The binder covers a largely helical surface of the Holliday junction resolvase RecU from Staphylococcaceae, together with a short loop beside it. The binder is a 73-residue minibinder. Everything reported here, structures and outcomes alike, was computed by structure prediction and judged at the modelled interface; nothing was measured, and whether any of these designs binds is unknown.

Target sequence, RecU: MAVRNVNTSNRGKWLEDAITACNRMYSLKGVAQIDKIATPMKPKSRSGQVIGAKYTEKSTVDFVGTLKGGRSIAFDTKQCKAPRMPLTNIKQHQIDYLTKVHELGGEAFLLILFTTENELYKLDISQLNVLGKELTRQSIPLQWFRDNLEPIRSGNGVIYDYLEGLVD

Starting binder sequence: MKELAEKLLEILKKKGETNEDFKKVYNVNKLDYDEALEKYGGDDEEDKEKRGKLMIILVGMMIEAYIEIEENQ

This is the structural model for those sequences.
């Protein structure tokens, strides 16, 4: 049965497509197998007859996979136009999922693109959880990322080498 | 940038007829190229910008992969 397209203006966010391209190159090079998780579908029914399908909310994150050596990886991507990342942009179920992956020994993080500045950062879920407890504000400013993290650069045959340092 | 990506895909396709490494790079980047045009194929400025950024990415990765394969032969 063909899946019916849902017309939403931001489902194919540019960063997700860029990361997908990187992931295909990582797979080709034997570094990792990382896949985008599709939004689940449930059948629509009327009087016991299937009449279509609808999307449901994801209980996981956008990307999951396995690094060379067998270690699990999971992450979401976020795009920010303003020079701050609102904490409300991160859903609790995403935090819960990533926290559990980290507790089990996997790699769990957010990839955050500041679109105006064209800077991409990897924020580990453990850092996010600490920041969520310490901040009295509802967002993390770009300056915090600049002061505390290194922007992701090209390398190893990919434009966004976000796996640098994770696979050996 | 679209034209350069297409020329690189043609080169990789031809080289891939006799070289498995080039064939794999072609297949991956062709898939991403086709998806970019499907998602961002409109004539509005938002689609043009996003399409252009993705084409720059694909061109860069195809060039780097081409050089890497040639150096390892």
């Amino acid at each position: 049965m063909a899946v019916r397209n849902v017309n939403t203006s931001n489902r194919g966010k540019w960063l997700e497509d860029a990361i997908t391209a990187c992931n295909r190159m990582y797979s080709l090079k034997g570094v990792a197998q990382i896949d985008k998780i599709a939004t689940p579908m449930k059948p629509k029914s009327r009087s016991g007859q299937v009449i279509g399908a609808k999307y449901t909310e994801k209980s996981t994150v956008d990307f999951v996979g396995t690094l060379k050596g067998g270690r699990s990886i999971a992450f979401d991507t976020k795009q920010c136009k303003a020079p701050r990342m609102p904490l409300t942009n991160i859903k609790q179920h995403q935090i819960d999922y990533l926290t559990k992956v980290h507790e089990l020994g996997g790699e769990a993080f957010l990839l955050i693109l500041f679109t105006t500045e064209n800077e991409l950062y990897k924020l580990d879920i453990s850092q996010l959880n600490v920041l969520g407890k310490e901040l009295t504000r509802q967002s993390i400013p770009l300056q915090w990322f600049r002061d505390n993290l290194e922007p992701i650069r090209s390398g190893n045959g990919v434009i966004y080498d976000y796996l640098e340092g994770l696979v050996d | 940038m679209k034209e350069l990506a297409e020329k690189l895909l043609e080169i990789l396709k031809k080289k891939g007829e006799t070289n498995e490494d080039f064939k794999k790079v072609y297949n991956v980047n062709k898939l991403d190229y086709d998806e970019a045009l499907e998602k961002y194929g409109g004539d509005d400025e938002e689609d043009k910008e996003k399409r252009g950024k993705l084409m720059i990415i694909l061109v860069g990765m195809m060039i780097e992969a081409y050089i890497e394969i040639e150096e390892n032969q």

The target surface runs along helical residues N10 to K29 and is completed by the loop G157 to Y160. It mixes an exposed aromatic ring (W14), small and greasy residues (A18, A21, M25, L28, V158, I159) and charges of both signs (D17, R24, K29). Two binder helices lie against it. In the starting model, helix 2 contributed K24, V28, L31, D32, E35 and K39, which met L28, M25, R24, A21 and D17. Helix 3 contributed K50, K53, L54, I57, M61 and E68, which ran from W14 past A18 and A21 to the loop and K29. Y40, in the binder loop between them, hydrogen-bonded to D17. Each round below changed one binder residue in the current lead, which at the outset was the starting design.

The first round tested L to E at position 54, in helix 3. L54 packed against W14, D17 and A18 of the target. The substitution was strongly disfavored by the calculation, and the current lead stayed as it was. The model no longer placed the binder dependably, so no new contacts can be described. A likely reason is that a negative charge replaced a greasy side chain close to the acidic D17.

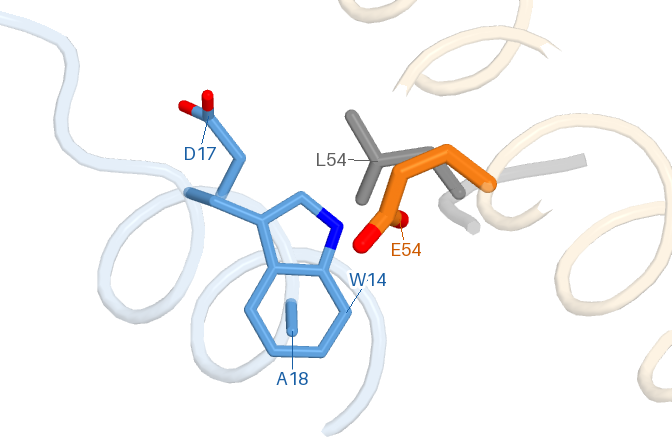
L54E laid onto the earlier design's pose, near target residues W14, D17 and A18, with the old side chain gray, the new one orange and the target's residues blue. The close-ups each come from a single predicted structure, whose polar contacts are dashed; only those that persist from model to model count as bonds in the text.

The second round made the substitution L to A at position 58, also in helix 3. L58 only grazed A21. The change was predicted to diminish binding, and the lead was kept. A58 had no lasting contact with the target. Elsewhere, V25 gained packing on M25 and K50 on R11, while L31 lost its packing on R24. The smaller side chain may have filled space less well, though the slight contact at this position does not fully explain the loss.

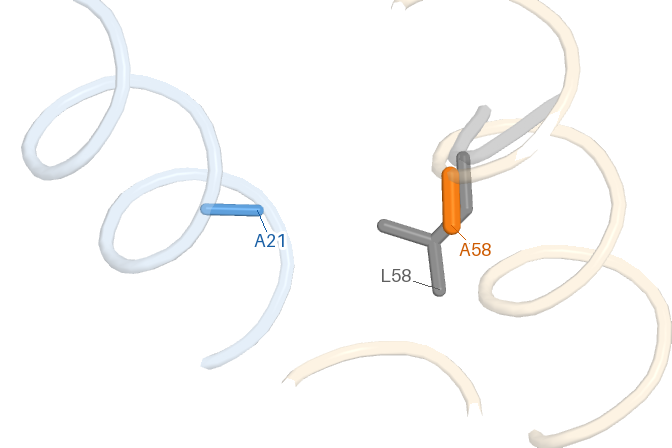
L58A, shown beside target residue A21.

Position 54 was next changed from L to Y. As before, L54 lay against W14, D17 and A18. This substitution was predicted to be highly deleterious, and the lead did not change. No dependable placement emerged for the binder, so the contacts of Y54 are unknown. The larger, partly polar ring may simply have fitted poorly where leucine had packed.

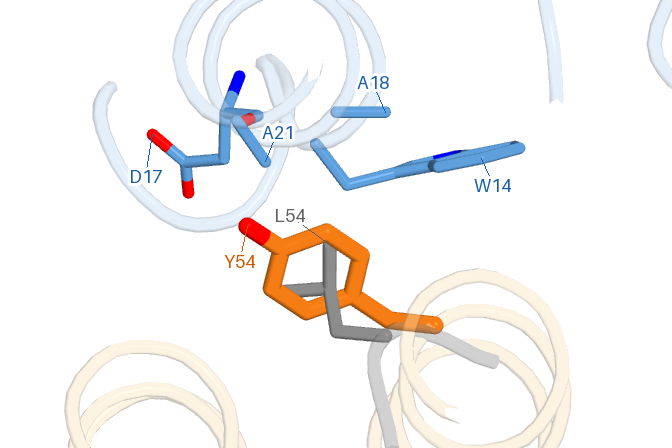
L54Y, shown with target residues W14, D17, A18 and A21.

The following round put F in place of K at position 24, near the start of the helix 2 contact surface. The K24 side chain lay along L28 of the target. Despite that greasy neighbor, the calculation strongly disfavored the substitution, and the lead was retained. The predicted pose was too uncertain to show what F24 would touch. Losing a flexible, positively charged chain for a rigid ring may have been the problem.

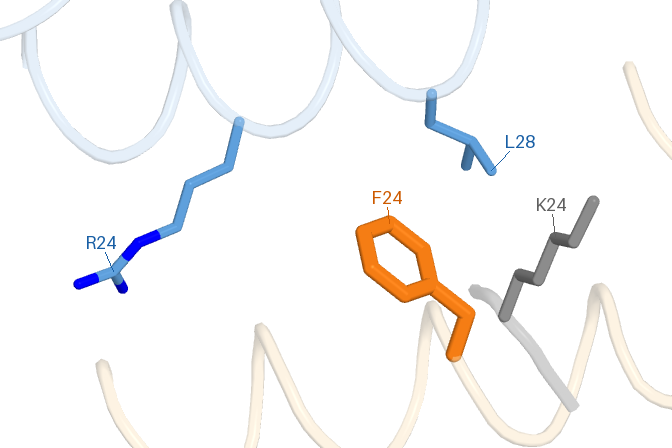
K24F, shown with target residues R24 and L28.

One helical turn further on, V to Y at position 28 was examined. V28 packed on R24 and M25. The outcome was a large predicted loss, leaving the lead in place. Again the binder had no trustworthy position in the model. The likeliest explanation is size: tyrosine is much bulkier than the compact valine it replaced.

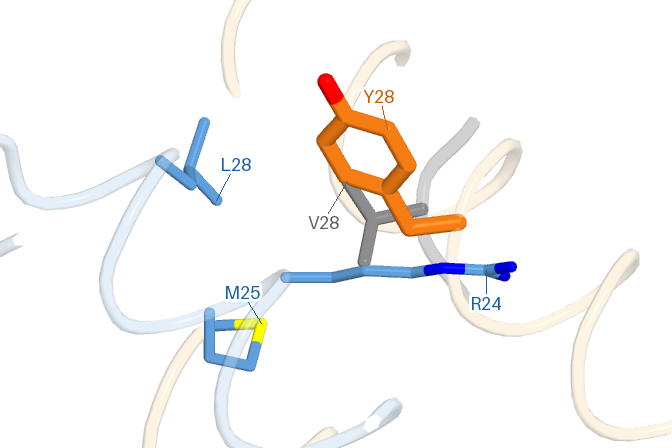
V28Y, shown with target residues R24, M25 and L28.

Attention then moved to position 64 in helix 3, with a substitution of E to M. E64 made only marginal contact with G157 in the target loop. The change was predicted to boost binding strongly, and the design carrying M64 became the current lead. M64 packed on G157, V158 and I159. A flexible, uncharged side chain probably suits this greasy stretch of loop better than a carboxylate does.

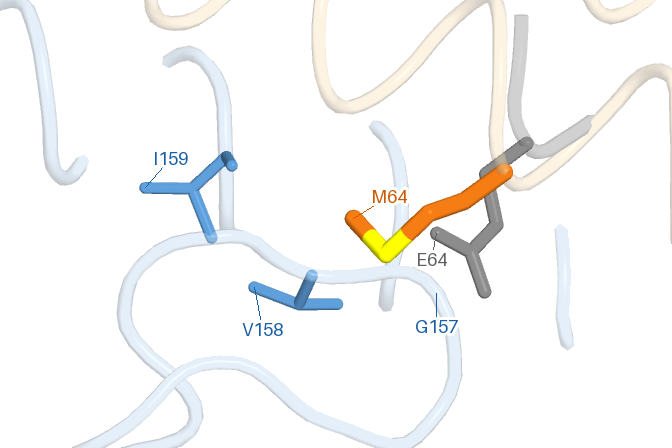
E64M, shown with target residues G157, V158 and I159.

With M64 in place, the next round changed E to R at position 35 in helix 2. E35 formed a salt bridge with R24 of the target. The calculation judged the substitution severely harmful, so it was not carried forward. R35 now sat close to R24 with the same charge. K24 lost its packing on L28, L31 on R24 and D32 on A21, while V25 gained contact with M25. Repulsion in place of attraction is the probable cause.

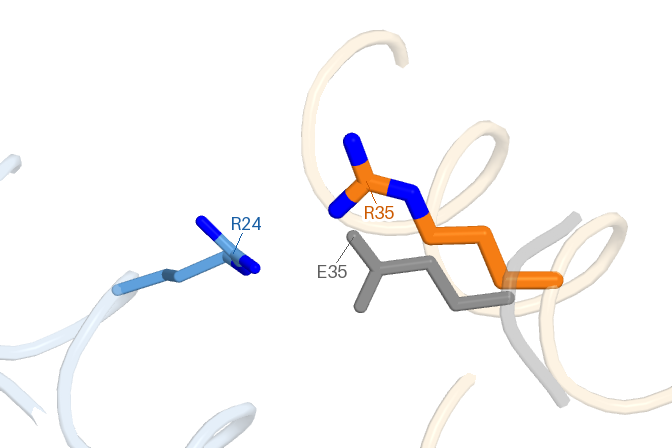
E35R, shown with target residue R24.

The round after that replaced L with E at position 31, on the same helix. L31 packed against R24. The substitution was predicted to be harmful, and the lead stood. Yet E31 still packed on R24 and added a salt bridge to it, and Y40 picked up packing on R11. These contacts do not explain the loss. They do show that a new salt bridge is no guarantee of a better predicted interface.

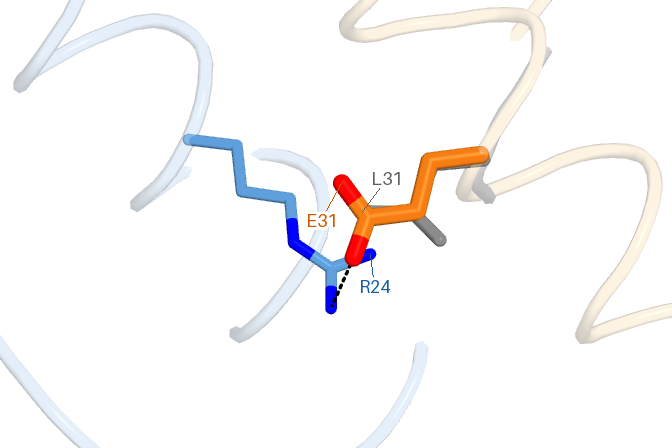
L31E, shown with target residue R24.

Position 58 came up again, this time as L to Y. L58 still had only a light touch on A21. The substitution was predicted to be strongly deleterious, and the lead was unchanged. The model gave no reliable pose from which to read contacts. Tyrosine's bulk may have been hard to accommodate at this closely placed helix position.

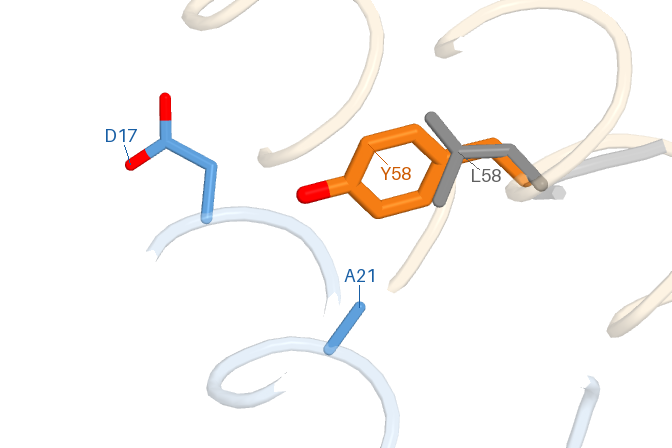
L58Y, shown with target residues D17 and A21.

Next, K became R at position 24. K24 packed on L28, as it had in the starting design. The substitution was predicted to be neutral, and the lead was left as it was. R24 of the binder kept the packing on the target's L28. Both side chains are long and positively charged, which probably explains why they were interchangeable here.

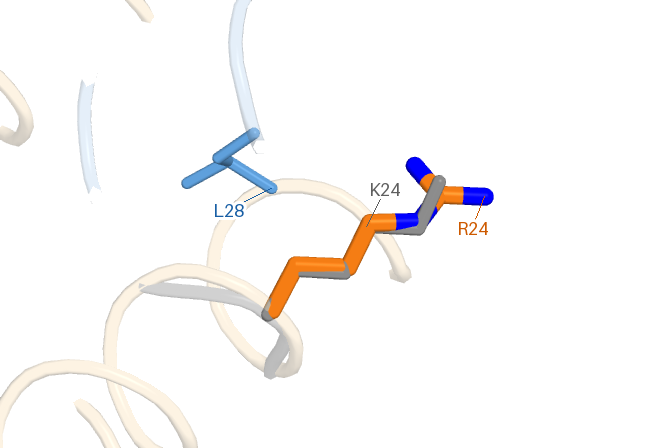
K24R, shown with target residue L28.

A loop residue followed, with D to E at position 44. In the current lead, D44 made a salt bridge with R11 of the target. The calculation found the change harmless but no improvement, so it was not adopted. E44 lost the salt bridge and merely brushed R4. The unchanged outcome suggests that the pairing with R11 contributed little to the prediction.

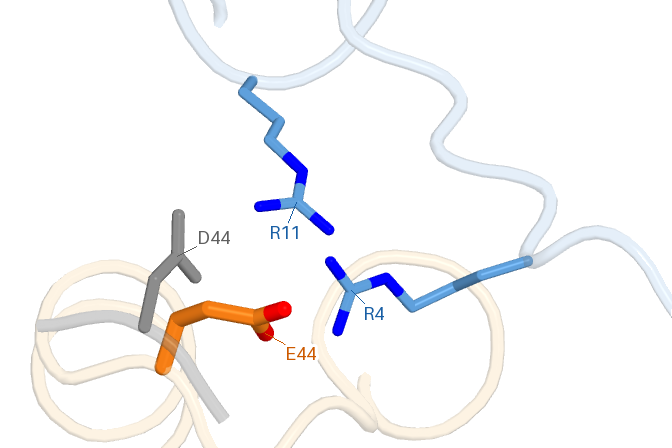
D44E, shown with target residues R4 and R11.

In helix 3, M was then exchanged for F at position 61. M61 was among the most buried-looking contacts of the lead, packing on A21, C22, M25, V158 and I159. The substitution was heavily disfavored by the calculation, and the lead held. No dependable pose was obtained. Both residues are greasy, so lost hydrophobicity is an unlikely cause; the stiff ring may have fitted less well than methionine's flexible chain.

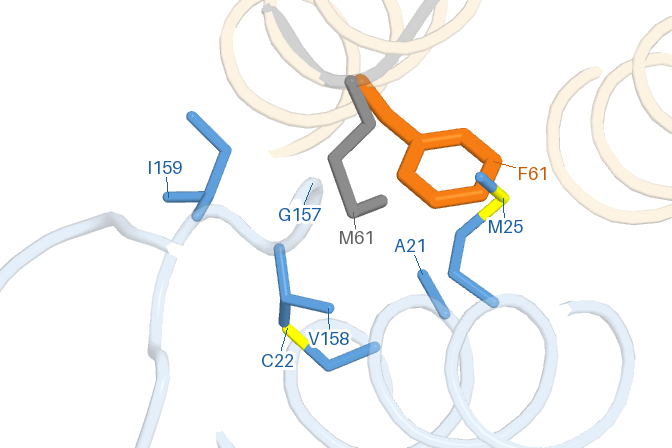
M61F laid onto the earlier design's pose, near target residues A21, C22, M25, G157, V158 and I159.

Further along helix 3, E gave way to I at position 68. E68 formed a salt bridge with K29 of the target. A large predicted loss resulted, and E68 stayed in the lead. The binder's placement became unreliable, so I68 cannot be assigned contacts. Isoleucine has no charge with which to answer K29, and that is a plausible reason.

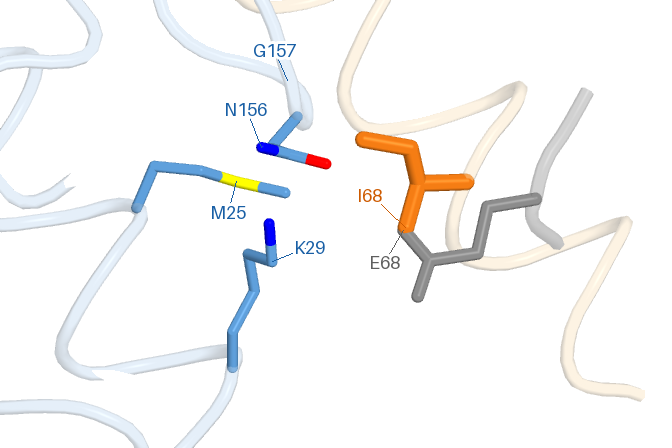
E68I, shown with target residues M25, K29, N156 and G157.

L to Y at position 54 was then repeated, now in the lead carrying M64. L54 packed on W14, D17 and A18, as before. The substitution was once more predicted to be very damaging, and the lead was kept. This time contacts could be read. Y54 packed on D17 and its side chain hydrogen-bonded to the D17 backbone, but its packing on W14 and A18 was gone, and I57 also lost A18. K39 no longer sat near the like-charged K36 of the target. The hydrogen bond apparently did not make up for the lost greasy packing.

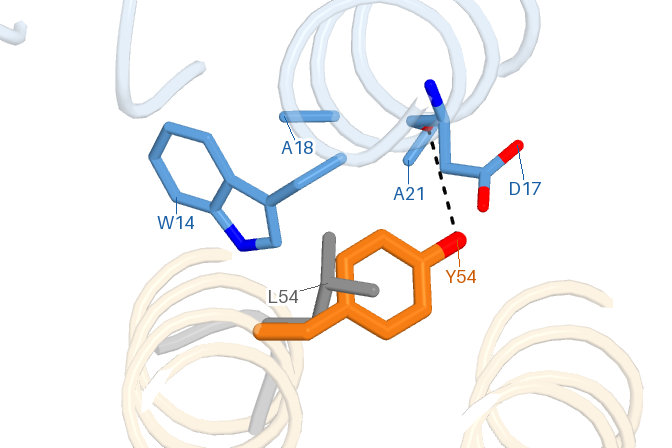
L54Y in the lead carrying M64, shown with target residues W14, D17, A18 and A21.

The next round changed K to S at position 50, near the beginning of helix 3. K50 packed on W14. The substitution was predicted to be beneficial, by a plain margin, and the design with both M64 and S50 became the current lead. S50 still packed on W14. A small, neutral side chain was evidently enough to keep this contact, although the contact alone does not show why the prediction improved.

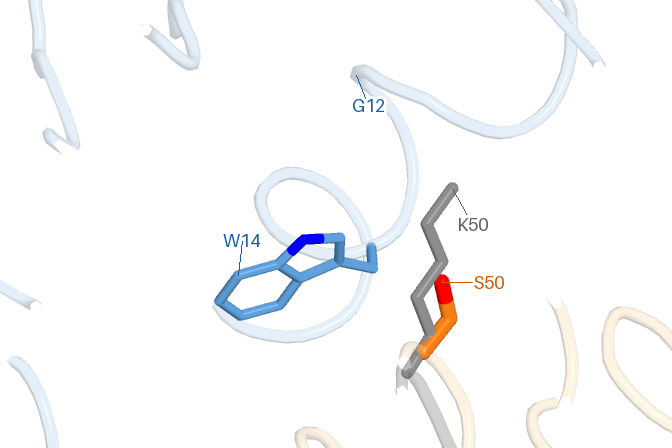
K50S, shown with target residues G12 and W14.

On this new lead, K was replaced by D at position 39, at the end of helix 2. K39 packed on D17 and formed a salt bridge with it. The substitution was predicted to be severely deleterious, and the lead remained the design with M64 and S50. D39 lay close to D17, placing two negative charges together. Repulsion where there had been attraction is the likely reason.

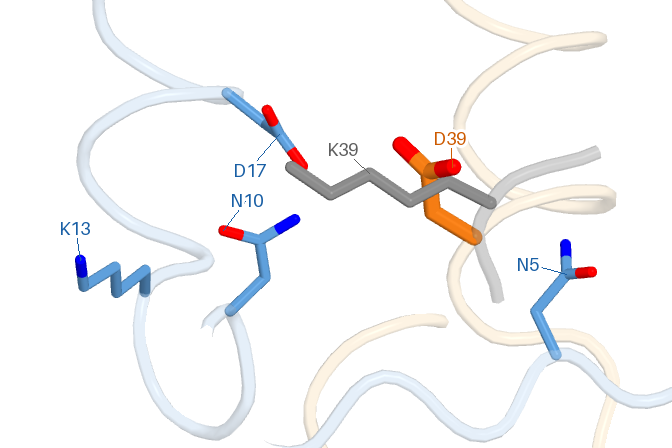
K39D, shown with target residues N5, N10, K13 and D17.

The next substitution was D to T at position 32, in the middle of helix 2. D32 packed on A21 and R24 and made a salt bridge with R24. The calculation was indifferent to the change, and D32 was retained. T32 kept the packing on A21 and hydrogen-bonded to R24. That polar contact may have stood in for the salt bridge.

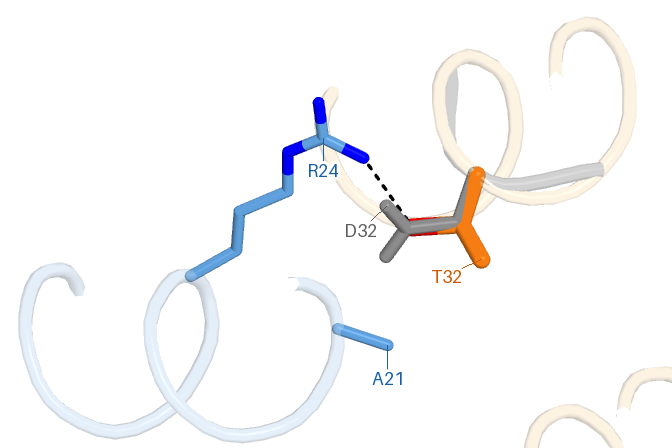
D32T, shown with target residues A21 and R24.

No later change displaced the lead from the K50S round, which makes it the best design overall: the starting sequence with E64M and K50S. It is predicted to bind far better than the starting design, and its modelled interface is well defined.

Best binder sequence: MKELAEKLLEILKKKGETNEDFKKVYNVNKLDYDEALEKYGGDDEEDKESRGKLMIILVGMMIMAYIEIEENQ

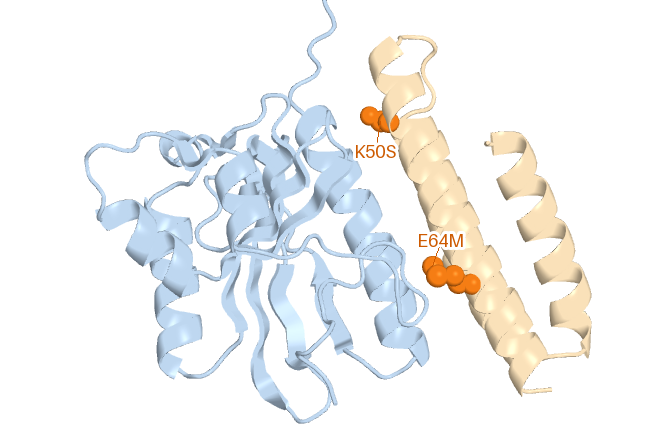
The whole final complex, with the target pale blue, the binder pale orange and the side chains that differ from the start shown as orange spheres.

Taken together, the predictions favor a binder that matches this surface patch by patch. Helix 3 carries the greasy center. Leucine is favored at position 54, against D17 and A18, where both glutamate and tyrosine were costly. Methionine is favored at position 61, over phenylalanine, and at position 64, over glutamate, where it packs along the loop from G157 to I159. Leucine at position 58 outperformed both alanine and tyrosine despite touching the target only lightly, so light contact is no license to change a residue. Beside W14, serine at position 50 was preferred to lysine.

Around this center, charge should complement the target. The predictions favor an acid at position 35 facing R24, lysine at position 39 facing D17, and glutamate at position 68 facing K29. Reversing the charge at 35 or 39 was very costly, as was removing it at 68. Not every polar contact matters equally, however: threonine matched aspartate at position 32, and glutamate matched aspartate at 44 even without the salt bridge to R11. At position 31, leucine was favored over a glutamate that gained one.

Along the rest of helix 2, a long, positively charged side chain suits position 24, where lysine and arginine were equivalent and phenylalanine was not tolerated. Compact valine suits position 28 better than tyrosine. What to avoid, on these predictions, is a large aromatic ring at the tested packing positions, a charge placed against the greasy center or loop, and a like charge set opposite R24 or D17. I57, K53 and Y40 also touch the target in the best model, but they were never varied, so their importance remains open.